# Substitutions in a minibinder against a DUF4440 domain-containing protein

The target was a DUF4440 domain-containing protein.

Target sequence: MTDAVEEAIESYNRWLKGFNDRDRVAMVDELHFPHLRLSGTNQMQVWNTAEDINAAFDEQTCKLKKEGWVRTDSDFIEAIQSGPDKVHLTMIQSRIHRDGGEYNQFQTLWVFIRNGGRWGVKFRSSFLVNATENTNFSALNDTST

Starting binder sequence: LPADVDEDGAAELFARLMRTGQIDEAIDLVLDMPPVYAKKHGLDPDKPLSTKQWQEMWKEYFQ

Predicted structure:
């Protein structure tokens, strides 16, 4: 039995750990390219290659640290559709401030595809109540991921 | 999907595909449009769009 949902969640958790550790390689290993993100302001961001992620990564880290960010948590991870090679996860991501409080929270859809024997995220779509206040540096550097 | 796609209908089709849960088809629609955009604007259709060009295409065809 493939646990496609379980494998997609494991891929997501590896990405999240990489994100929290600021481990760019670990994050990129969980993506498929071209990678697409429809932001909370309905702007489509596309990274053609891992190099596009690399170009913006340090600036994203700097922005997160200026916000007081210490980690991102996920809650309510749910597979809303799944098949052997495709899983749609929804979740709530919450950014945690160094003072211990959540300061930014958003709902998001993540589309995982198994391709070439590897699960990875192809597409993300964010639905944010307050998304516009967090898209402040460039289209490639939205930290609301 | 190319047979049903034109410049004037892409936004409506994308919205419909998203509403009906056909997310992969919606993604493919977006990824199929850069060569069309490139030809219309005198760009190399074999070269990936830059981030700015992606935003311009998105506004032109999907918003």
């Amino acid at each position: 039995m493939t646990d496609a949902v379980e494998e997609a969640i494991e891929s997501y958790n590896r990405w999240l750990k990489g994100f929290n550790d600021r481990d760019r390689v670990a994050m990129v290993d969980e993506l498929h390219f071209p990678h697409l993100r429809l932001s909370g302001t309905n702007q489509m961001q596309v990274w053609n290659t891992a190099e596009d992620i690399n170009a913006a990564f340090d600036e994203q880290t700097c922005k997160l640290k200026k916000e007081g960010w210490v980690r991102t948590d996920s809650d309510f991870i749910e597979a809303i559709q799944s098949g052997p090679d495709k899983v749609h996860l929804t979740m709530i991501q919450s950014r945690i401030h160094r003072d211990g409080g959540e300061y930014n929270q958003f709902q998001t859809l993540w589309v995982f595809i198994r391709n070439g024997g590897r699960w990875g995220v192809k597409f993300r779509s964010s639905f944010l109540v307050n998304a516009t206040e967090n898209t402040n540096f460039s289209a490639l550097n939205d930290t609301s991921t | 999907l190319p047979a049903d796609v034109d410049e004037d209908g892409a936004a409506e089709l994308f919205a419909r595909l998203m509403r009906t849960g056909q997310i992969d088809e919606a993604i493919d629609l977006v990824l199929d449009m850069p060569p069309v955009y490139a030809k219309k604007h005198g760009l190399d259709p074999d070269k990936p769009l830059s981030t700015k060009q992606w935003q311009e295409m998105w506004k032109e065809y999907f918003q």

All structures and binding outcomes here were predicted rather than measured, and experiments might show otherwise.

1. For binding to the target, Thr51→Tyr with Gln55→Leu, both in binder helix 3, was predicted to be detrimental. Thr51 had only grazed target Val46, and Gln55 had no steady partner. The variant could not be placed reliably on the target, so its contacts offered no explanation, and the starting design was kept.

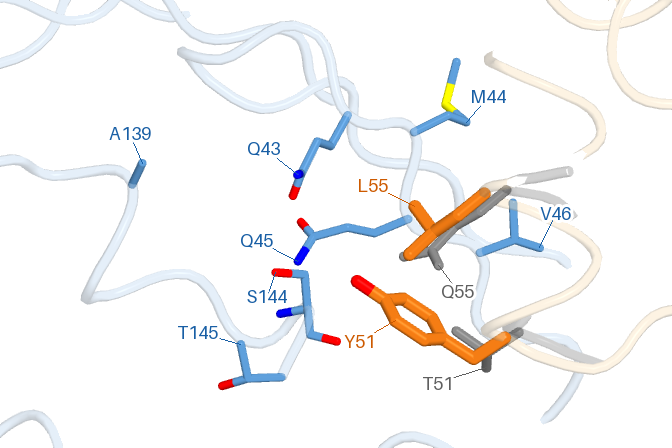
Thr51→Tyr and Gln55→Leu near target Gln43, Met44, Gln45 and Val46, with old side chains in gray, new ones in orange and target residues in blue. Throughout, dashed lines are the polar contacts of just the one model drawn; the text follows the consensus of the predictions, so the two can differ.

2. The binder with Met18→Gly in helix 1 was a weaker predicted hit than the starting design and was set aside. Met18 had rested against target Phe123, whereas the variant had no dependable binding arrangement. Glycine removes the hydrophobic side chain and tends to destabilize helices, and either effect could have contributed.

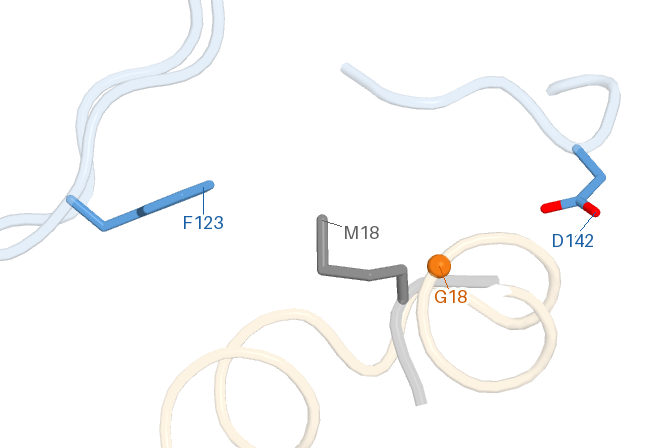
Met18→Gly, shown with target Phe123 and Asp142.

3. Relative to the starting design, Ile23→Pro with Ile27→Phe in helix 2 made a better predicted binder. Ile23 had contacted target His88 and Phe123, while proline lay against His88, Leu109 and Val111. Phe27 kept isoleucine's contacts with target Leu36 and Phe123 and also reached Leu38, Met44, Arg124 and Ser125. Nearby, the binder's Gly21 backbone gained a hydrogen bond to target Gln81, and target Phe123 exchanged binder Met18 for Leu31 as a partner. Broader hydrophobic coverage may have helped, but neither substitution could be credited alone. Both were carried forward.

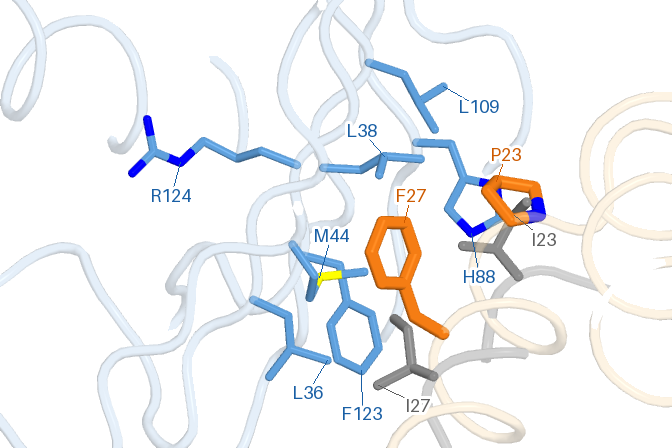
Ile27→Phe and Ile23→Pro among target Leu36, Leu38, Met44, His88, Leu109, Phe123 and Arg124.

4. When Arg19→Met in helix 1 and Trp54→Asn in helix 3 were introduced, predicted binding weakened sharply against the best design so far. Arg19 had no lasting target contact, but Trp54 had covered target Leu36 and Val46. Losing that large ring was a plausible cause, although the variant gave no reliable complex to inspect. Neither substitution was kept.

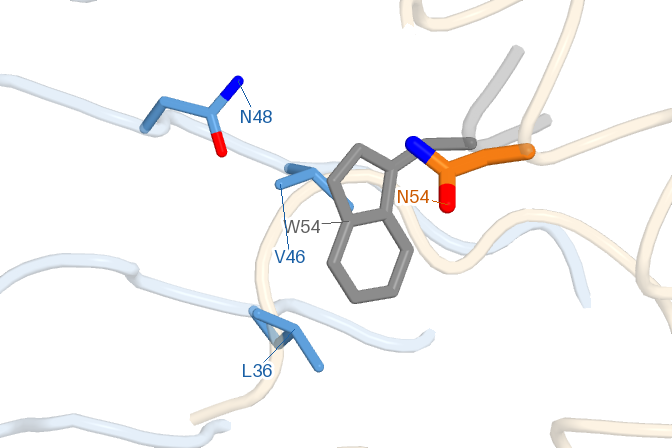
Trp54→Asn, overlaid on the earlier design's pose, with target Leu36, Val46 and Asn48.

5. With Pro34→Gly in binder helix 2, predicted binding improved greatly, and the variant became the best design so far. Neither residue at this position made steady contact with the target. Elsewhere, binder Asp28, Leu31 and Pro48 gained contacts with target Phe123, Pro34 and Asn48, respectively, while binder Trp54 lost target Leu36. The benefit appeared to be indirect: replacing a rigid proline may have let the helix and the following segment settle differently on the target.

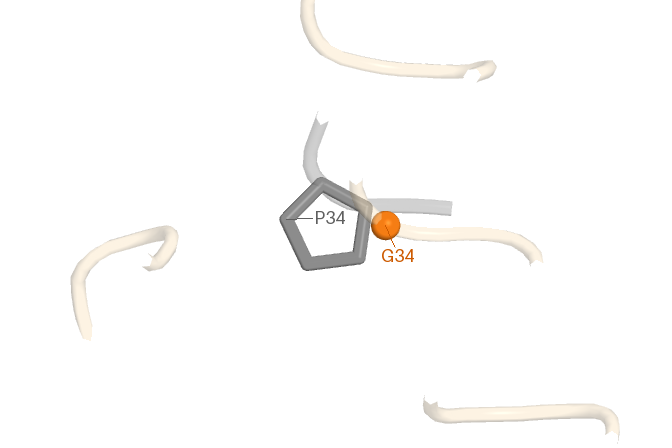
Binder Pro34→Gly, with no target residue close enough to be drawn.

6. Calculations indicated that Leu49→Thr, in the loop before helix 3, together with Thr51→Val disfavored complex formation, and both were dropped. The backbone hydrogen bond from position 49 to target Asn48 survived. Thr51, however, had been hydrogen-bonded to the backbone of target Val46, whereas valine lay against target Asp52, and binder Pro48 lost its contact with target Asn48. Trading a polar interaction for a nonpolar group beside an acidic residue may have contributed.

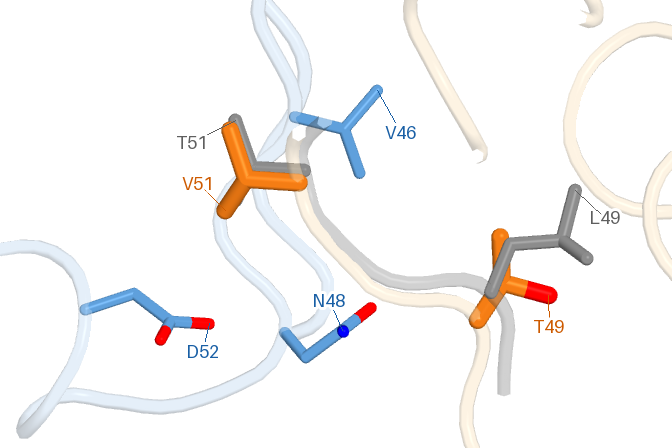
Thr51→Val and Leu49→Thr beside target Val46, Asn48 and Asp52.

7. For binding to the target, Pro48→His in the same loop with Trp54→Asn was predicted to be detrimental, and the pair was not retained. Histidine touched target Asn48 as proline had. Asn54 still reached target Val46 but lacked tryptophan's hydrogen bond to target Asn48. As in step 4, a small polar side chain may have covered the valine less well than an aromatic ring, though neither step isolated that change.

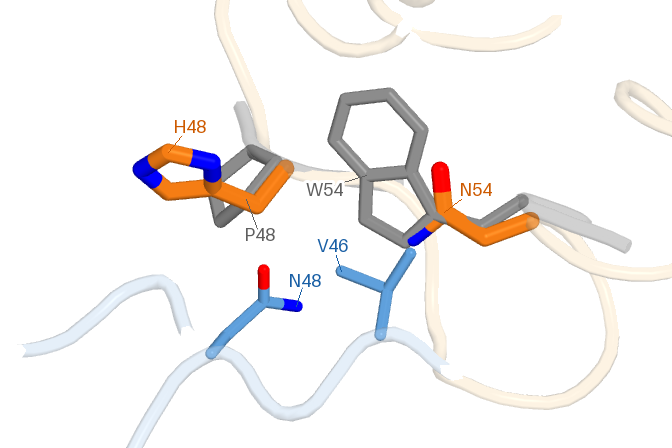
Trp54→Asn and Pro48→His, shown with target Val46 and Asn48.

8. The binder with Lys52→Asp in helix 3 was predicted to be a hit comparable to the best design so far. Neither side chain engaged the target consistently, which probably explained why a charge reversal mattered so little. Lys52 stayed.

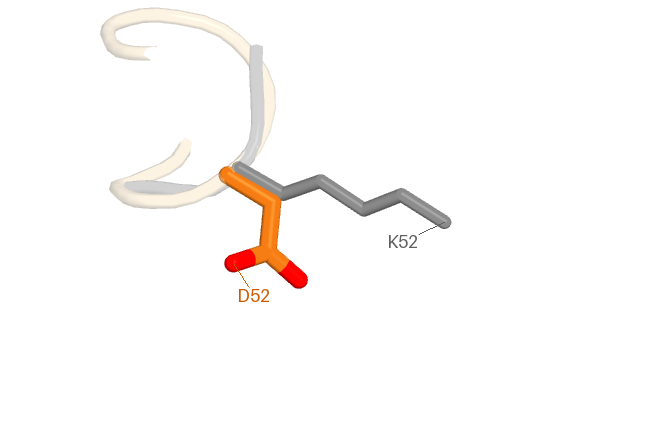
Binder Lys52→Asp, with no target residue near enough to appear.

9. Relative to the best design so far, Pro2→Ser near the N terminus with Pro23→Ile made an equivalent predicted binder, and both prolines were kept. Position 2 had no steady target contact in either form. Ile23 retained target His88 and Leu109 but not Val111, and binder Asp28 and Leu31 lost contact with target Phe123. In this background, position 23 seemed to accept either nonpolar residue.

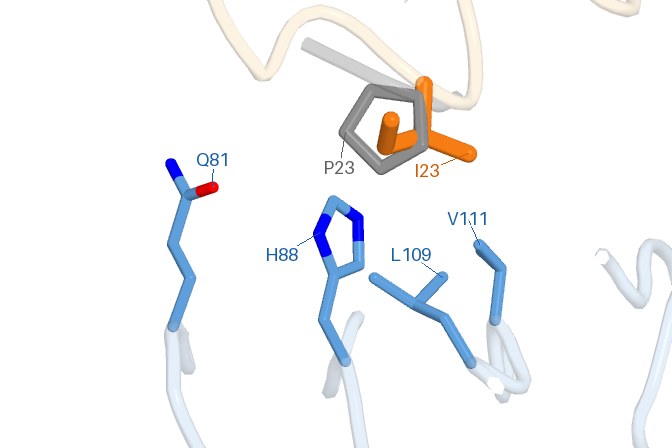
Pro23→Ile near target Gln81, His88, Leu109 and Val111.

10. When Gln55→His and Trp58→Met were introduced into helix 3, predicted binding weakened greatly, and the variant was discarded. Gln55 had hydrogen-bonded to the backbone of target Met44, while histidine found no steady partner. Trp58 had lain across target Leu38 and Met44 and hydrogen-bonded to the Asn42 backbone, but methionine kept only the Met44 contact. Binder Pro23, Phe27 and Pro48 also lost contacts. Methionine lacks both tryptophan's broad ring and its NH donor, which could account for the decline.

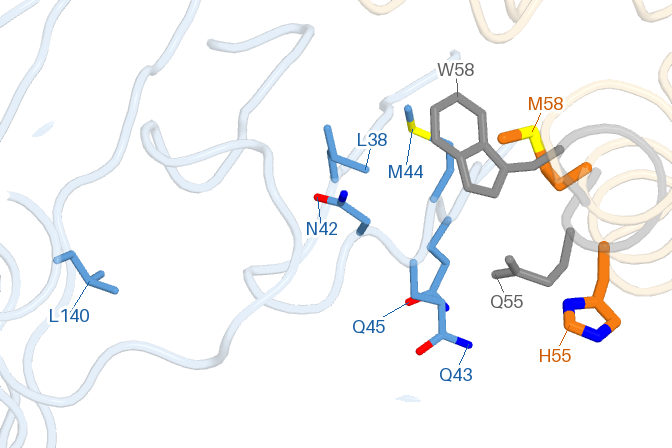
Trp58→Met and Gln55→His with target Leu38, Asn42, Gln43, Met44 and Gln45.

11. With Gln55→Trp and Trp58→Met, predicted binding suffered severely, and neither was adopted. The original residues had engaged target Leu38, Asn42 and Met44, but no trustworthy complex emerged for the variant. A tryptophan placed one helical turn earlier evidently did not make up for the one removed.

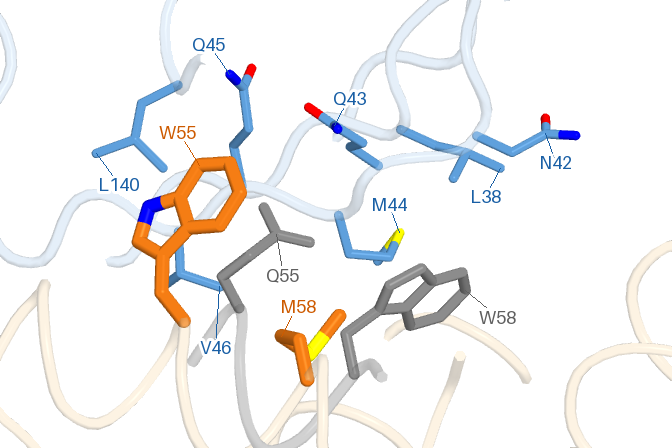
Trp58→Met and Gln55→Trp near target Leu38 and the stretch from Asn42 to Val46.

12. Calculations indicated that Asp24→Ser in helix 2 with Gln55→Arg was neutral toward complex formation, so the best design so far stood. Serine stayed against target Lys86 but could not form aspartate's salt bridge. Arginine only brushed target Met44, without glutamine's hydrogen bond to its backbone. Neither polar interaction appeared essential, which pointed to Trp58 as the likelier source of the losses in steps 10 and 11.

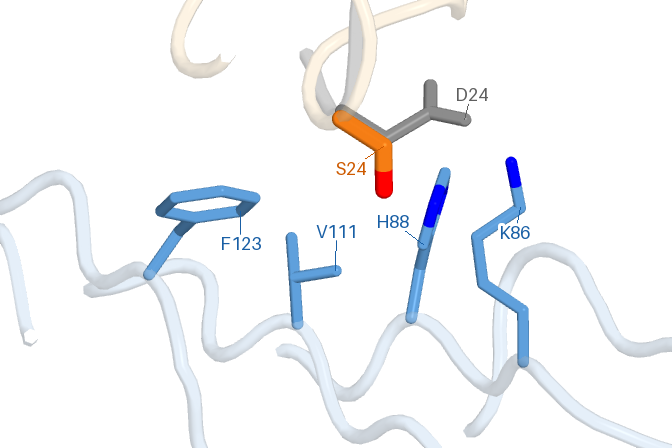
Asp24→Ser, shown with target Lys86, His88, Val111 and Phe123.

13. For binding to the target, Met33→Phe in helix 2 was predicted to be neutral and was not adopted at this step. Neither residue held a contact with the target, consistent with a tolerated exchange of hydrophobic side chains outside the interface.

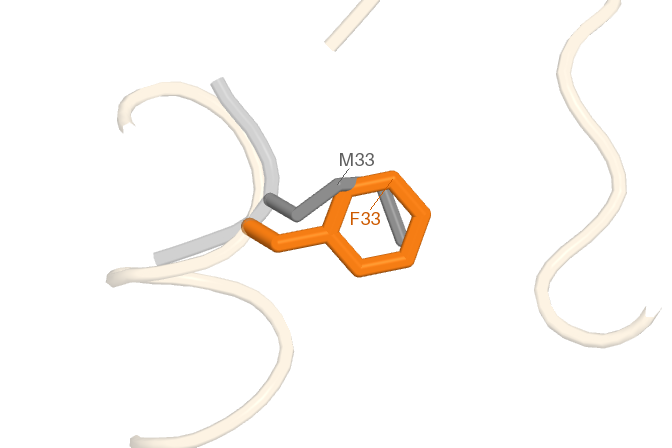
Met33→Phe, with no target residue within drawing range.

14. The binder with Gln55→Leu and Trp58→His was a weaker predicted hit than the best design so far and was dropped. Leucine touched target Gln43 in place of glutamine's hydrogen bond to the Met44 backbone. Histidine kept target Met44 but lost Leu38 and the bond to Asn42, suggesting that its smaller ring could not span the site that tryptophan filled.

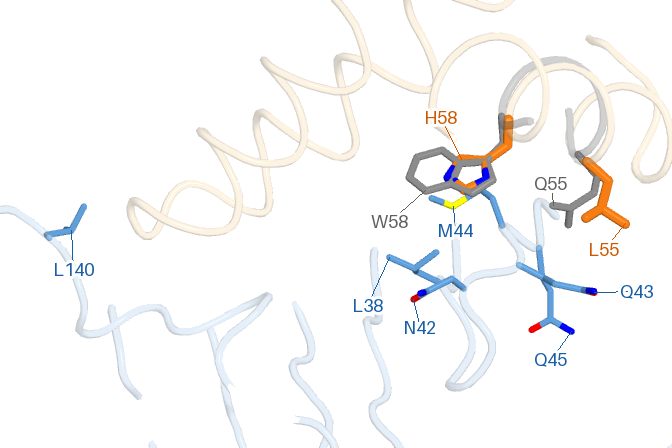
Trp58→His and Gln55→Leu beside target Leu38, Asn42, Gln43, Met44 and Gln45.

15. Relative to the best design so far, Trp54→Tyr made an equivalent predicted binder, and tryptophan was retained. Tyrosine still lay on target Val46 but made no hydrogen bond to target Asn48. Binder Thr51 gained packing against that valine, while binder Leu31 lost target Phe123. Taken with the asparagine variants, this suggested that aromatic bulk mattered more at position 54 than the hydrogen bond.

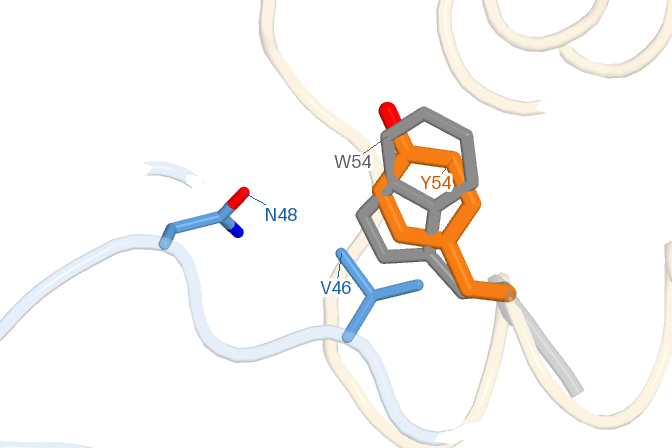
Trp54→Tyr next to target Val46 and Asn48.

16. When Gly21→Leu was introduced into the loop between helices 1 and 2, predicted binding weakened drastically, so glycine stayed. Gly21 had made only glancing contact with target Gln81, and the variant could not be positioned with confidence. Contacts did not explain so large an effect, but the turn may require backbone angles that glycine adopts far more readily than leucine.

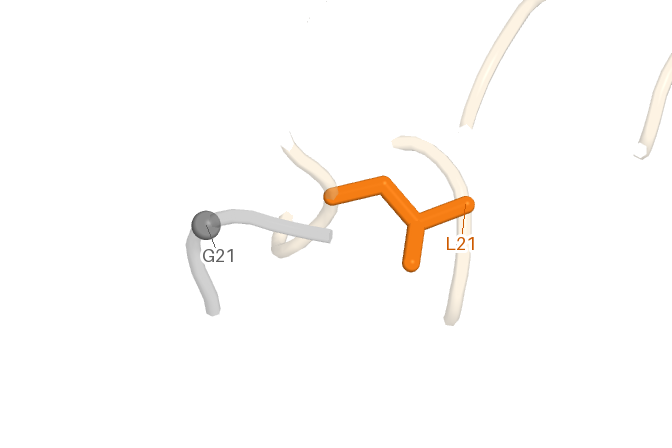
Gly21→Leu, overlaid on the earlier design's pose, with no target residue close enough to be drawn.

17. With Phe27→Ile and Met33→Phe, predicted binding improved, and both were carried forward. Ile27 kept target Leu36 and Phe123, gave up Leu38, Met44, Arg124 and Ser125, and gained Val111 and Lys122. Phe33 remained off the interface. Binder Met18 and Pro23 replaced Asp28 and Leu31 against target Phe123. Binder Asp24 gained a hydrogen bond to target His88, while binder Thr51 lost its bond to target Val46. Because Met33→Phe alone had been neutral, the return to isoleucine was the likelier cause, although the two may have cooperated. The smaller side chain perhaps let its neighbors fit better around target Phe123.

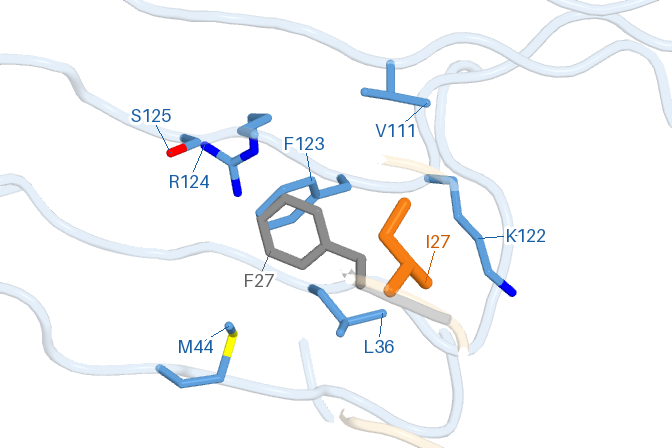
Phe27→Ile among target Leu36, Met44, Val111, Lys122, Phe123, Arg124 and Ser125.

18. Calculations indicated that Leu31→Phe in helix 2 with Trp58→His strongly disfavored complex formation, and the pair was rejected. Phe31 kept target Pro34 but exchanged Leu36 for Val46, and binder Ile27 lost target Lys122. His58 again held target Met44 without Leu38 or Asn42. The drop was larger than in step 14, so the bulkier residue at position 31 may have added a cost, though the backgrounds differed.

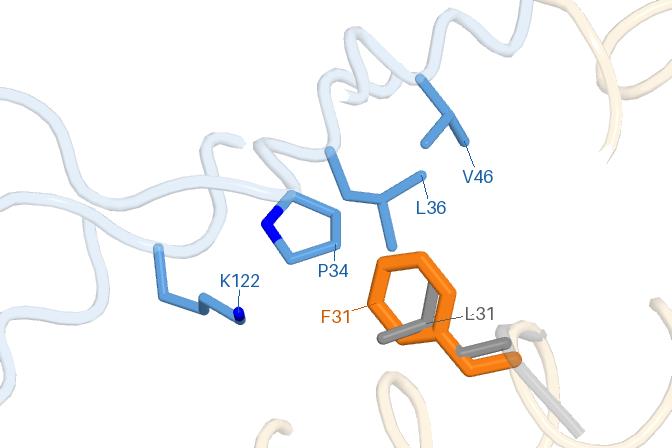
Leu31→Phe, shown with target Pro34, Leu36, Val46 and Lys122.

19. For binding to the target, Met18→Trp with Trp58→Tyr was predicted to be highly detrimental, and neither was kept. Trp18 retained target Phe123 and added Leu109. Tyr58 preserved packing against target Leu38 and Met44 but lost the hydrogen bond to Asn42. Binder Phe14 also lost target Leu38 and Met44, and binder Pro23 lost target Phe123. The missing bond, crowding by Trp18, or both could have been responsible.

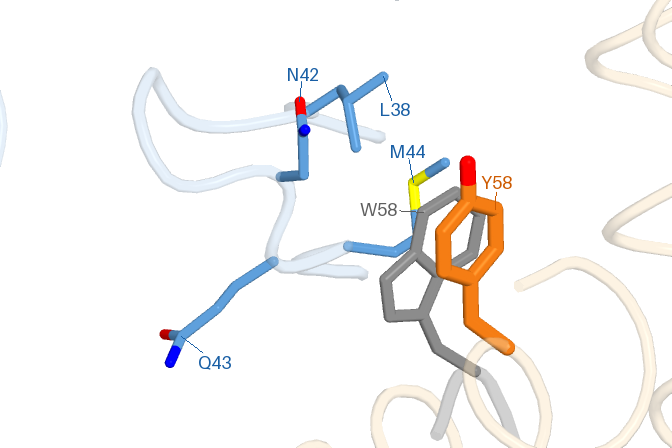
Trp58→Tyr near target Leu38, Asn42, Gln43 and Met44.

The best design overall came from step 17 and was predicted to bind far better than the starting design. It carried Ile23→Pro, Met33→Phe and Pro34→Gly, with position 27 restored to isoleucine.

Final binder sequence: LPADVDEDGAAELFARLMRTGQPDEAIDLVLDFGPVYAKKHGLDPDKPLSTKQWQEMWKEYFQ

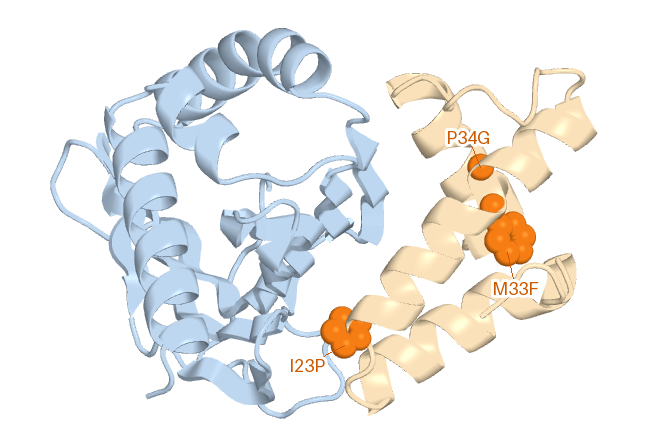
The whole final complex, with the target in pale blue, the binder in pale orange and side chains that differ from the start as orange spheres.

The predictions favored a binder that covered the target's strands with well-fitted nonpolar side chains. Binder Met18, Pro23 and Ile27 gathered around target Phe123, while binder Phe14, Val30 and Leu31 together covered target Leu36, Leu38 and Met44. Position 23 accepted proline or isoleucine, and position 27 ultimately did better with isoleucine than with the larger phenylalanine. Position 58 favored tryptophan, which combined broad packing with a hydrogen bond to the target Asn42 backbone. Every variant lacking it fared worse, although it was never replaced alone. Position 54 favored an aromatic ring over target Val46. Binder Leu49 and Gln63 added hydrogen bonds to target Asn48 and Asn42, respectively, whereas the salt bridge from binder Asp24 to target Lys86 seemed dispensable.

The predictions also favored glycine at binder positions 21 and 34, probably for backbone shape. They argued against leucine at 21, proline at 34 and glycine at 18 and, less directly, against a small polar residue at 54 or a smaller side chain at 58.